# Fitting a minibinder to an aromatic surface with a charged rim

A surface that mixes aromatic rings with charged groups poses a double problem: a binder must cover the nonpolar parts while compensating any polar group that it takes out of water. The site studied here, on a cathepsin propeptide inhibitor domain-containing protein from Mycobacteriaceae, was of this kind. All structures were computed, and every outcome was inferred from them without measurement.

Target sequence: MNTPPAATPPQPGSVEHWAAWLDRYGDDYATDDERRAAYQDFTTNLAEMQAVFSQHEDMHVAGYLEAQERVASGDANGPDDAEVWVPADLNSFARADWLEGFRSHFEP

Starting minibinder, 92 residues: SSFRERLRSARGYYRATENYVEFVREAAARNAREHGGPSPYYRRLARILDEKERELAEFRELAERGDLRAVVAFYEERREEAELAYIPLFYR

This is the structural model for those sequences.
């Protein structure tokens, strides 16, 4: 069981999260029906983002570990080698996360 | 937390913000085509995207100058708002 973050953000997509979002960005919907439809879009957008980015959360770790392995084998010696080893079939979001992970192995 | 960890968080935030902007712009365009114009939620997001693009430009300016402490400070002043907008991108 993971410890919650130091800040206590609302559960993603919850009514509490939506209320905080409206407070920050405005609640200027013309009708209650539009506001409810906007909440549905809000939750749909979050679920799609979670699916795309959580699925690829491990790409940062994968990139870091690949750098570690390639340095140990002598096949990489700097962050510029990330482009050599990045898997060819990643979508653009996964590719970026992987590259950042690989490069982070060489950060002080 | 160490400065290195805070800098990593700042860079992660701005990378996540770039991904967020790109993802939402594509989703909004799709939504607008399907509905003959932007639905209410995506109409509101256009203003948020403008804000985020301005933040990205300022972050890049700070980073290009090499002022890494300013980069970290810029992120830490805006961390809570980022968590409201795209919380899933910050849970690892």
């Amino acid at each position: 069981m993971n410890t919650p973050p130091a800040a206590t953000p609302p559960q993603p997509g919850s009514v509490e999260h939506w209320a905080a979002w409206l407070d920050r960005y405005g609640d200027d919907y013309a009708t209650d029906d539009e506001r409810r439809a906007a909440y549905q879009d809000f939750t749909t957008n979050l679920a799609e983002m979670q699916a795309v980015f959580s699925q690829h959360e491990d790409m940062h770790v994968a990139g870091y570990l690949e750098a570690q392995e390639r340095v140990a084998s002598g096949d990489a010696n700097g962050p510029d080698d990330a482009e050599v080893w990045v898997p060819a079939d990643l979508n653009s979001f996964a590719r970026a996360d992987w590259l950042e992970g690989f490069r982070s192995h060489f950060e002080p | 937390s160490s400065f290195r960890e805070r800098l990593r968080s700042a860079r992660g935030y701005y990378r996540a913000t770039e991904n967020y902007v790109e993802f939402v712009r594509e989703a909004a365009a799709r939504n607008a085509r399907e509905h003959g114009g932007p639905s209410p939620y995506y109409r509101r997001l256009a203003r948020i995207l403008d804000e985020k693009e301005r933040e990205l430009a300022e972050f890049r300016e700070l980073a290009e100058r090499g002022d890494l402490r300013a980069v970290v400070a810029f992120y830490e002043e805006r961390r809570e708002e980022a968590e409201l907008a795209y919380i899933p991108l910050f849970y690892r």

The binder had three helices and a short tail. Its first helix lay against target M49, V52 and F93, its second against target W21, Y25 and D41, and its third against target H17 and R24. Each step made one or more substitutions in the incumbent, the best design so far, and was judged against it. Residues belong to the binder unless identified as the target's.

## The periphery and the start of the second helix

Step 1, R11Y, was predicted to impair binding. R11, on the first helix, had no persistent partner on the target, and the tyrosine variant could not be placed reliably. The contacts therefore did not explain the cost of exchanging a flexible cation for an aromatic ring.

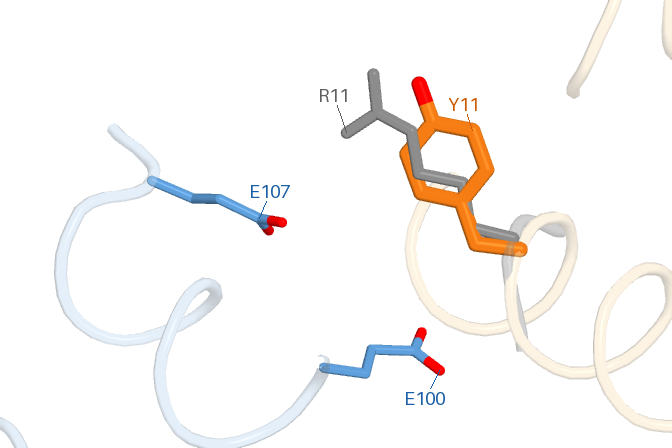
R11Y near target E100 and E107, with the variant laid onto the earlier pose, the old side chain in gray, the new in orange and target residues in blue. In every panel, a dashed line is a polar contact in that particular model; only those that persist from model to model count as bonds in the text.

Step 2, L89F in the tail, left predicted binding about the same. The leucine had rested on target F53, whereas the phenylalanine found no lasting contact. Meanwhile R44 exchanged a hydrogen bond to the backbone of target Y25 for contact with target Y29. The substitution was not kept.

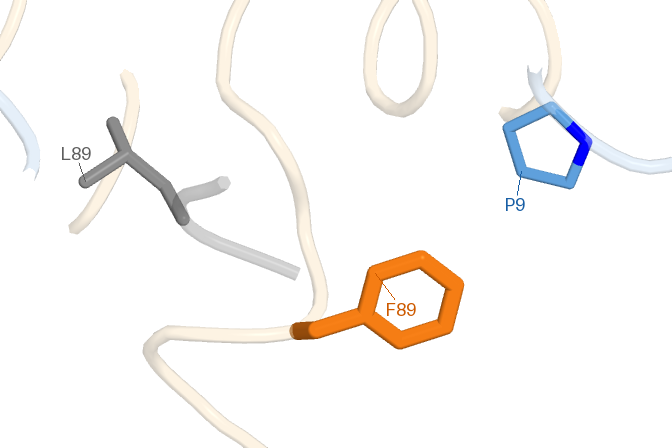
L89F and target P9, with the old binder laid onto the new pose.

In step 3, Y42R was predicted to diminish binding greatly. Y42 had leaned against target D41 from the second helix, and with arginine the complex had no dependable arrangement. Although a cation might seem a natural partner for aspartate, the result suggested that the ring's shape or rigidity mattered more. The starting design remained the incumbent.

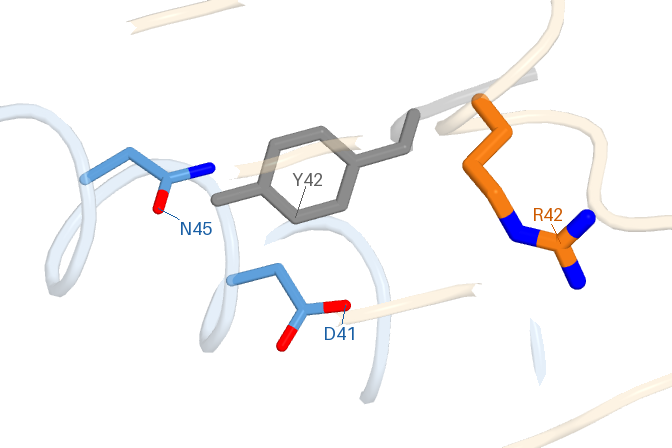
Y42R beside target D41 and N45.

Step 4 combined Y41F with Y86G and was predicted to improve binding. Y41 had nestled among target W21, A38, D41, F42 and N45; phenylalanine kept those neighbours and added target W18. In the tail, Y86 had only brushed target M49, and glycine brushed target L46 and M49. P88 replaced L89 against target F53, while E81 stopped resting on target Y25. Glycine may have let the tail settle differently, but neither substitution could be credited alone. Both entered the new incumbent.

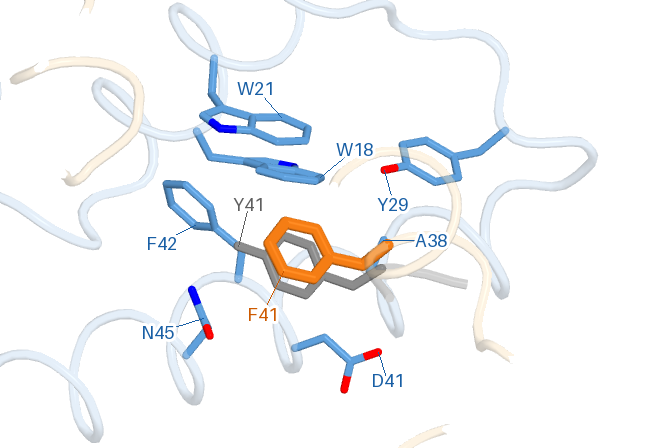
Y41F among target W18, W21, A38, D41, F42 and N45.

## The third helix and the tail

Step 5, E83S, made no appreciable difference to predicted binding and was not retained. The glutamate, on the third helix, had grazed target H17, and serine grazed target P9 and H17. Such marginal contact apparently placed little demand on charge or length.

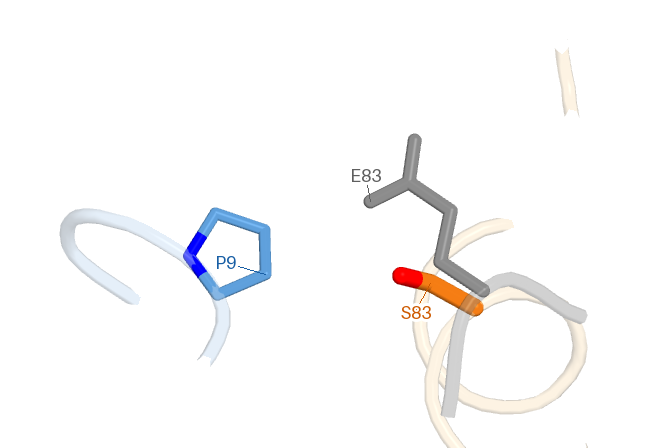
E83S near target P9.

With L45S and R92L in step 6, predicted binding again held level. L45, on the second helix, had only skimmed target W21 and N45, and serine lost that touch; the terminal residue 92 had no settled contact in either form. P88 gained target M49 and F90 gained target S54, perhaps offsetting the separation of F23 from target V52, F41 from target W18 and R44 from target Y25. The incumbent stood.

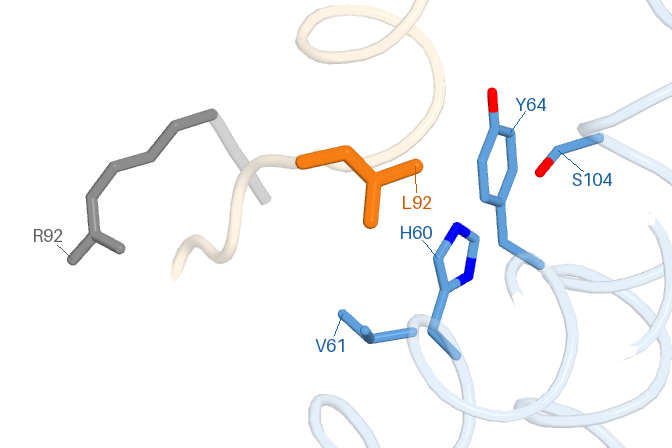
R92L near target H60, V61, Y64 and S104, with the old binder laid onto the new pose.

R92A alone, in step 7, was predicted to leave binding essentially unchanged and was also set aside. Neither side chain engaged the target consistently, so the terminal arginine seemed dispensable in this incumbent. Nearby, F90 met target M49 as P88 left target F53.

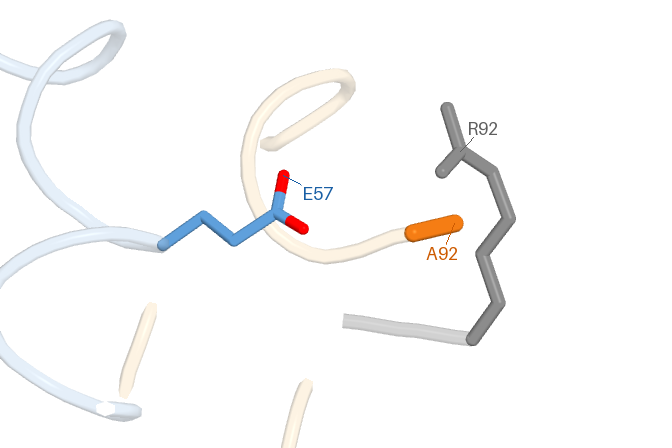
R92A near target E57.

Step 8 paired R30Q with L84M and was predicted to impair binding severely. R30, on the first helix, had formed a salt bridge with target E48. L84, on the third, had fitted against target A20, W21 and R24 while its backbone hydrogen-bonded to target H17. The variant yielded no trustworthy placement. Losing the charge, replacing a branched side chain with a more flexible one, or both could have been responsible, and neither substitution was kept.

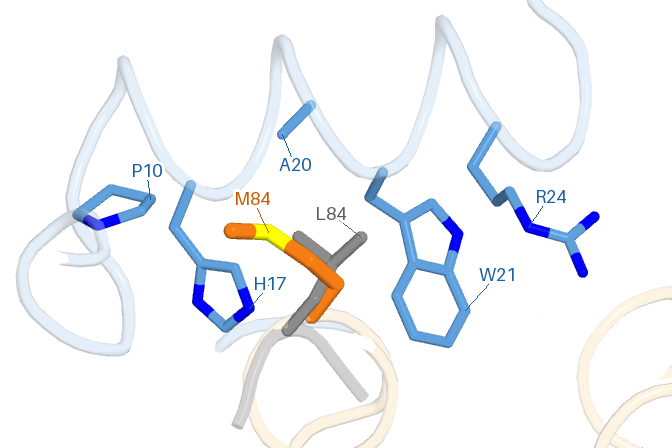
L84M among target P10, H17, A20, W21 and R24.

## The first two helices around target N45

Step 9, F23A with F41Y, was predicted to diminish binding and was discarded. From the first helix, F23 had spanned target E48, M49, V52, F53 and F93, of which alanine retained only M49. Y41 gained a hydrogen bond to target N45 and lost target W18. New contacts of R4 with target P108, Y20 with target F53 and V24 with target M49 did not compensate. The missing ring at position 23 was a plausible cause, although it was not tested separately.

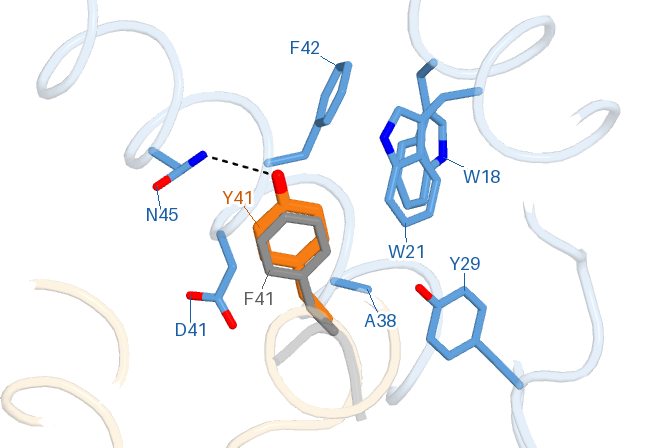
F41Y among target W18, W21, Y29, D41, F42 and N45.

In step 10, V24N was predicted to boost binding. Valine, on the first helix, had made only glancing contact with target N45 and M49. Asparagine hydrogen-bonded to target N45, while R44 lost a hydrogen bond to the backbone of target G26. An amide can both donate and accept hydrogen bonds, which probably suited the opposing amide better than valine's methyl groups had. This variant became the incumbent.

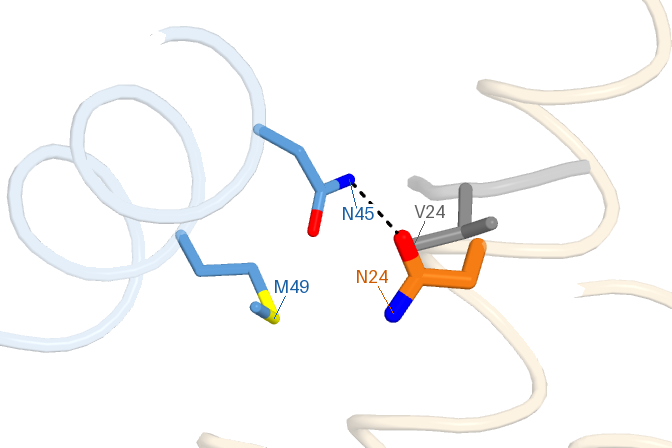
V24N beside target N45 and M49.

Step 11 joined E18R to F41Y and was predicted to improve binding greatly. E18 had lacked a regular partner, but arginine reached from the first helix to form a salt bridge with target E100. Y41 again traded contact with target W18 for a hydrogen bond to target N45. R11 now lay against target E107 in a salt bridge and hydrogen-bonded to the backbone of target P108, while N19, E22 and F23 left target F93.

Reversing a charge opposite an acidic patch offered a reasonable explanation, though the restored hydroxyl may also have contributed. Both substitutions were carried forward, so F41Y had now accompanied both a loss and a gain.

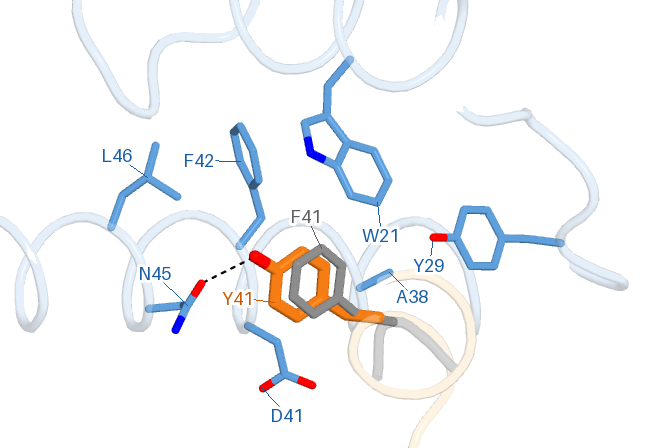
F41Y surrounded by target W21, A38, D41, F42, N45 and L46.

## The nonpolar patches around target W21 and F53

Step 12, P40V with I48E, was predicted to diminish binding sharply. Both positions lay on the second helix. Valine preserved the proline's contacts with target Y29 and E34. I48 had covered target W21 and Y25, whereas glutamate touched and hydrogen-bonded to the tyrosine but lost the tryptophan. R43 also lost its salt bridge with target E34, and A85 its contact with target Y25. Shielding a carboxylate from water may have been costly, as may removing proline from the helix's start. The incumbent was retained.

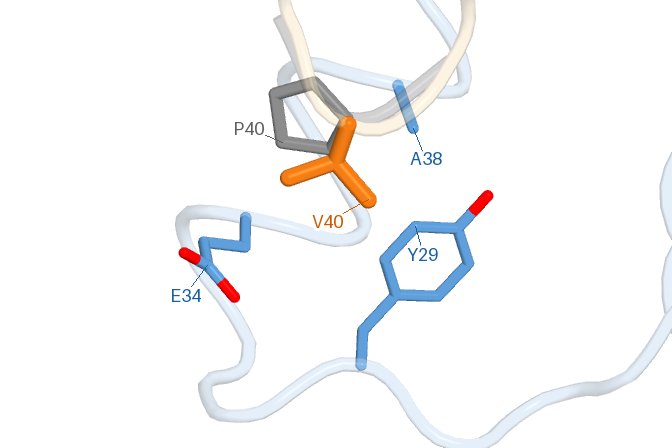
P40V beside target Y29, E34 and A38.

L84R and R92L, in step 13, were together predicted to impair binding and were dropped. Arginine at 84 kept neither the leucine's fit against target A20 and R24 nor its backbone hydrogen bond to target H17. R92 had by now rested on target E57 and V61, but L92 merely grazed target R24 and Y25 in a shifted pose. R11 left target E107 and P108, N19 and E22 returned to target F93, and N19 hydrogen-bonded to target D97. Repulsion between R84 and target R24 was one possible cause.

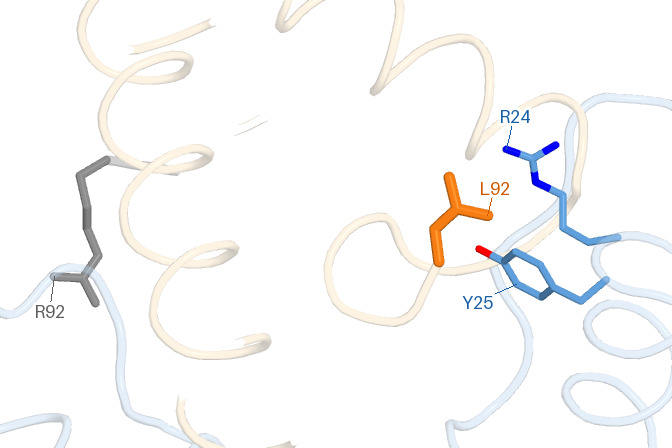
R92L near target R24 and Y25, with the old binder laid onto the new pose.

Step 14 introduced Y20M and F90M, which were predicted to impair binding heavily. On the first helix, M20 still met target M49 and F53. In the tail, F90 had lain across target F53, S54 and E57, whereas methionine scarcely reached target Q50, which P88 no longer contacted. A new salt bridge from E51 to target R24 did not rescue the variant, and it was rejected. Flat rings may have covered this patch better than flexible chains, at either position or both.

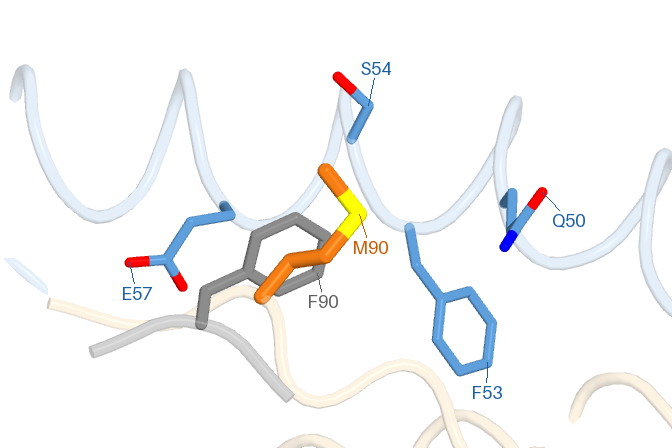
F90M near target Q50, F53, S54 and E57.

In step 15, R44L with L84D was predicted to diminish binding, and the incumbent stayed. R44 had lain along target W21 and Y25, hydrogen-bonded to the latter's backbone and formed a salt bridge with target D28. Leucine touched target W18, W21 and Y25 but could supply neither polar link. D84 lost the contacts of L84, and the pose shifted, with the first helix changing partners as in step 13. Since either charge at 84 disengaged, lost nonpolar contact seemed a more general explanation than repulsion, though neither substitution was isolated.

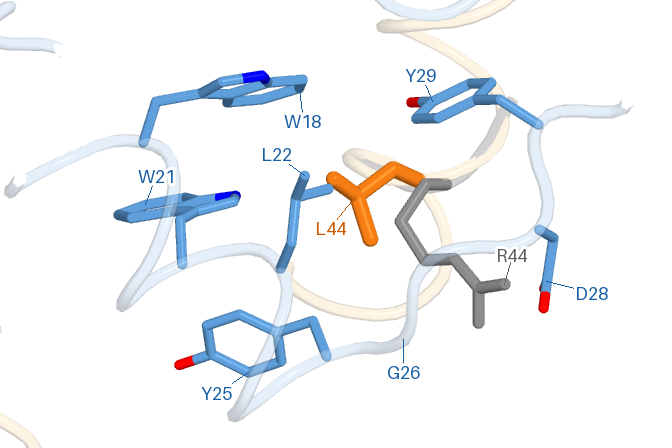
R44L among target W18, W21, Y25, G26 and D28.

Step 16, L84F with G86K, was also predicted to impair binding. Phenylalanine spread over target H17, A20, W21, R24 and Y25 but lacked the backbone hydrogen bond of L84. Where glycine had lightly touched target H17 and M49, lysine lay against target P12 and H17 and hydrogen-bonded to the backbone of target P10. R18 and N19 gained polar links to target D97, and N19 met target F93, but R11 again left target E107 and P108. The added bulk may have bought local contact at the expense of the wider fit, and the pair was not kept.

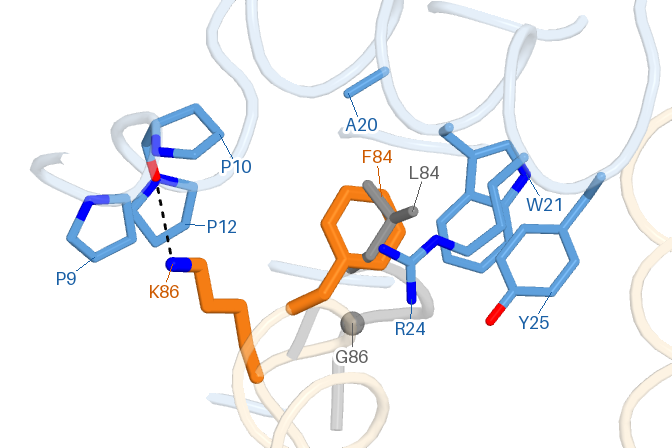
L84F and G86K near target P10, P12, A20, W21, R24 and Y25.

## The acidic rim and the edge of target Y25

Step 17, R43H with R92H, had little effect on predicted binding and left the incumbent in place. Histidine at 43 gave up the salt bridge to target E34, while histidine at 92 replaced contact with target E57 and V61 by a hydrogen bond to that glutamate. R44 additionally touched target G26. The lost bridge may have been worth little, as is common where water competes for both charges.

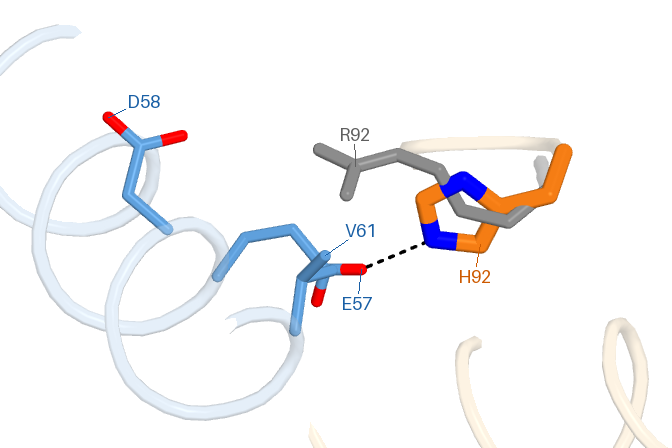
R92H near target E57, D58 and V61.

In step 18, A85E was predicted to diminish binding and was not adopted. The alanine, on the third helix, had sat against target Y25; glutamate kept that contact and added a hydrogen bond. R30 gained a salt bridge to target E48 and Y42 a hydrogen bond to target N45, but F23 parted from target F53, P88 from target M49 and F90 from target S54. The new polar links apparently did not repay the cost of accommodating a larger, charged group.

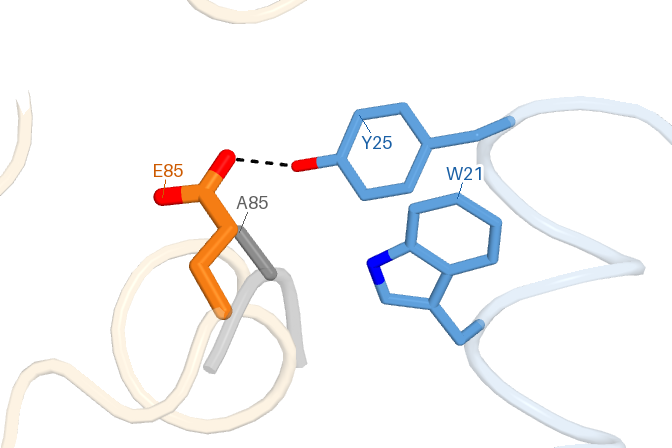
A85E beside target W21 and Y25.

Step 19 combined R69E with A85N and was predicted to impair binding, so the incumbent remained. Position 69, on the third helix, had no stable target contact in either form. N85 stayed against target Y25 and hydrogen-bonded to it and to target W21. R30 and Y42 gained the same links as in step 18, while F23 lost target F53 and P88 lost target M49 and Q50. The resemblance suggested that size or polarity at 85 mattered even without charge, although R69E could have contributed.

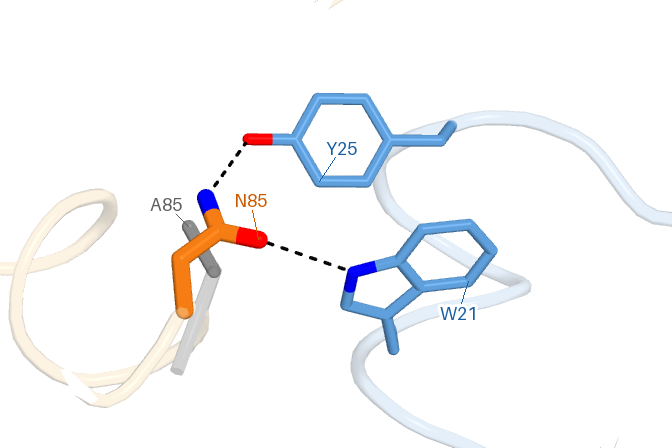
A85N beside target W21 and Y25.

## The whole interface

The best design was the variant from step 11. It differed from the start by E18R, V24N and Y86G, with position 41 back at tyrosine. It was predicted to bind far better than the start, and its interface was modelled with confidence.

Final sequence: SSFRERLRSARGYYRATRNYVEFNREAAARNAREHGGPSPYYRRLARILDEKERELAEFRELAERGDLRAVVAFYEERREEAELAGIPLFYR

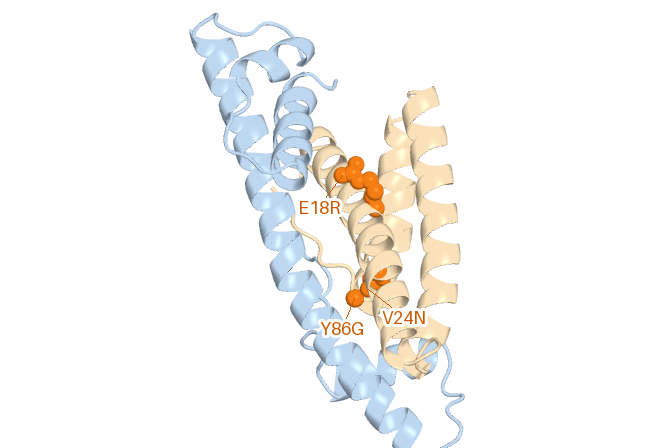
The final complex, with the target in pale blue, the binder in pale orange and side chains that differ from the start as orange spheres.

The predictions favored nonpolar cover for the target's aromatic patches. Around target M49 and F53, that meant the rings of Y20, F23 and F90, with P88 alongside and glycine at 86 in the tail. Around target W21, Y25 and D41, it meant an aromatic ring at 41, tyrosine at 42, a branched hydrocarbon at 48 and a small alanine at 85, with leucine at 84 against target A20 and R24. Of these preferences, only those at 42 and 85 rested on single substitutions.

The favored polar groups had specific partners: an amide at 24 for target N45, arginine at 44 for target D28 and the backbone of target Y25, and arginines at 11 and 18 for target E107 and E100. Positions 43, 45, 83, 89 and 92 each tolerated at least one change. The predictions argued against stripping rings from the nonpolar patches, placing charge at 48 or 84, adding bulk at 84 and 86 together, and pursuing extra hydrogen bonds with a larger polar residue at 85.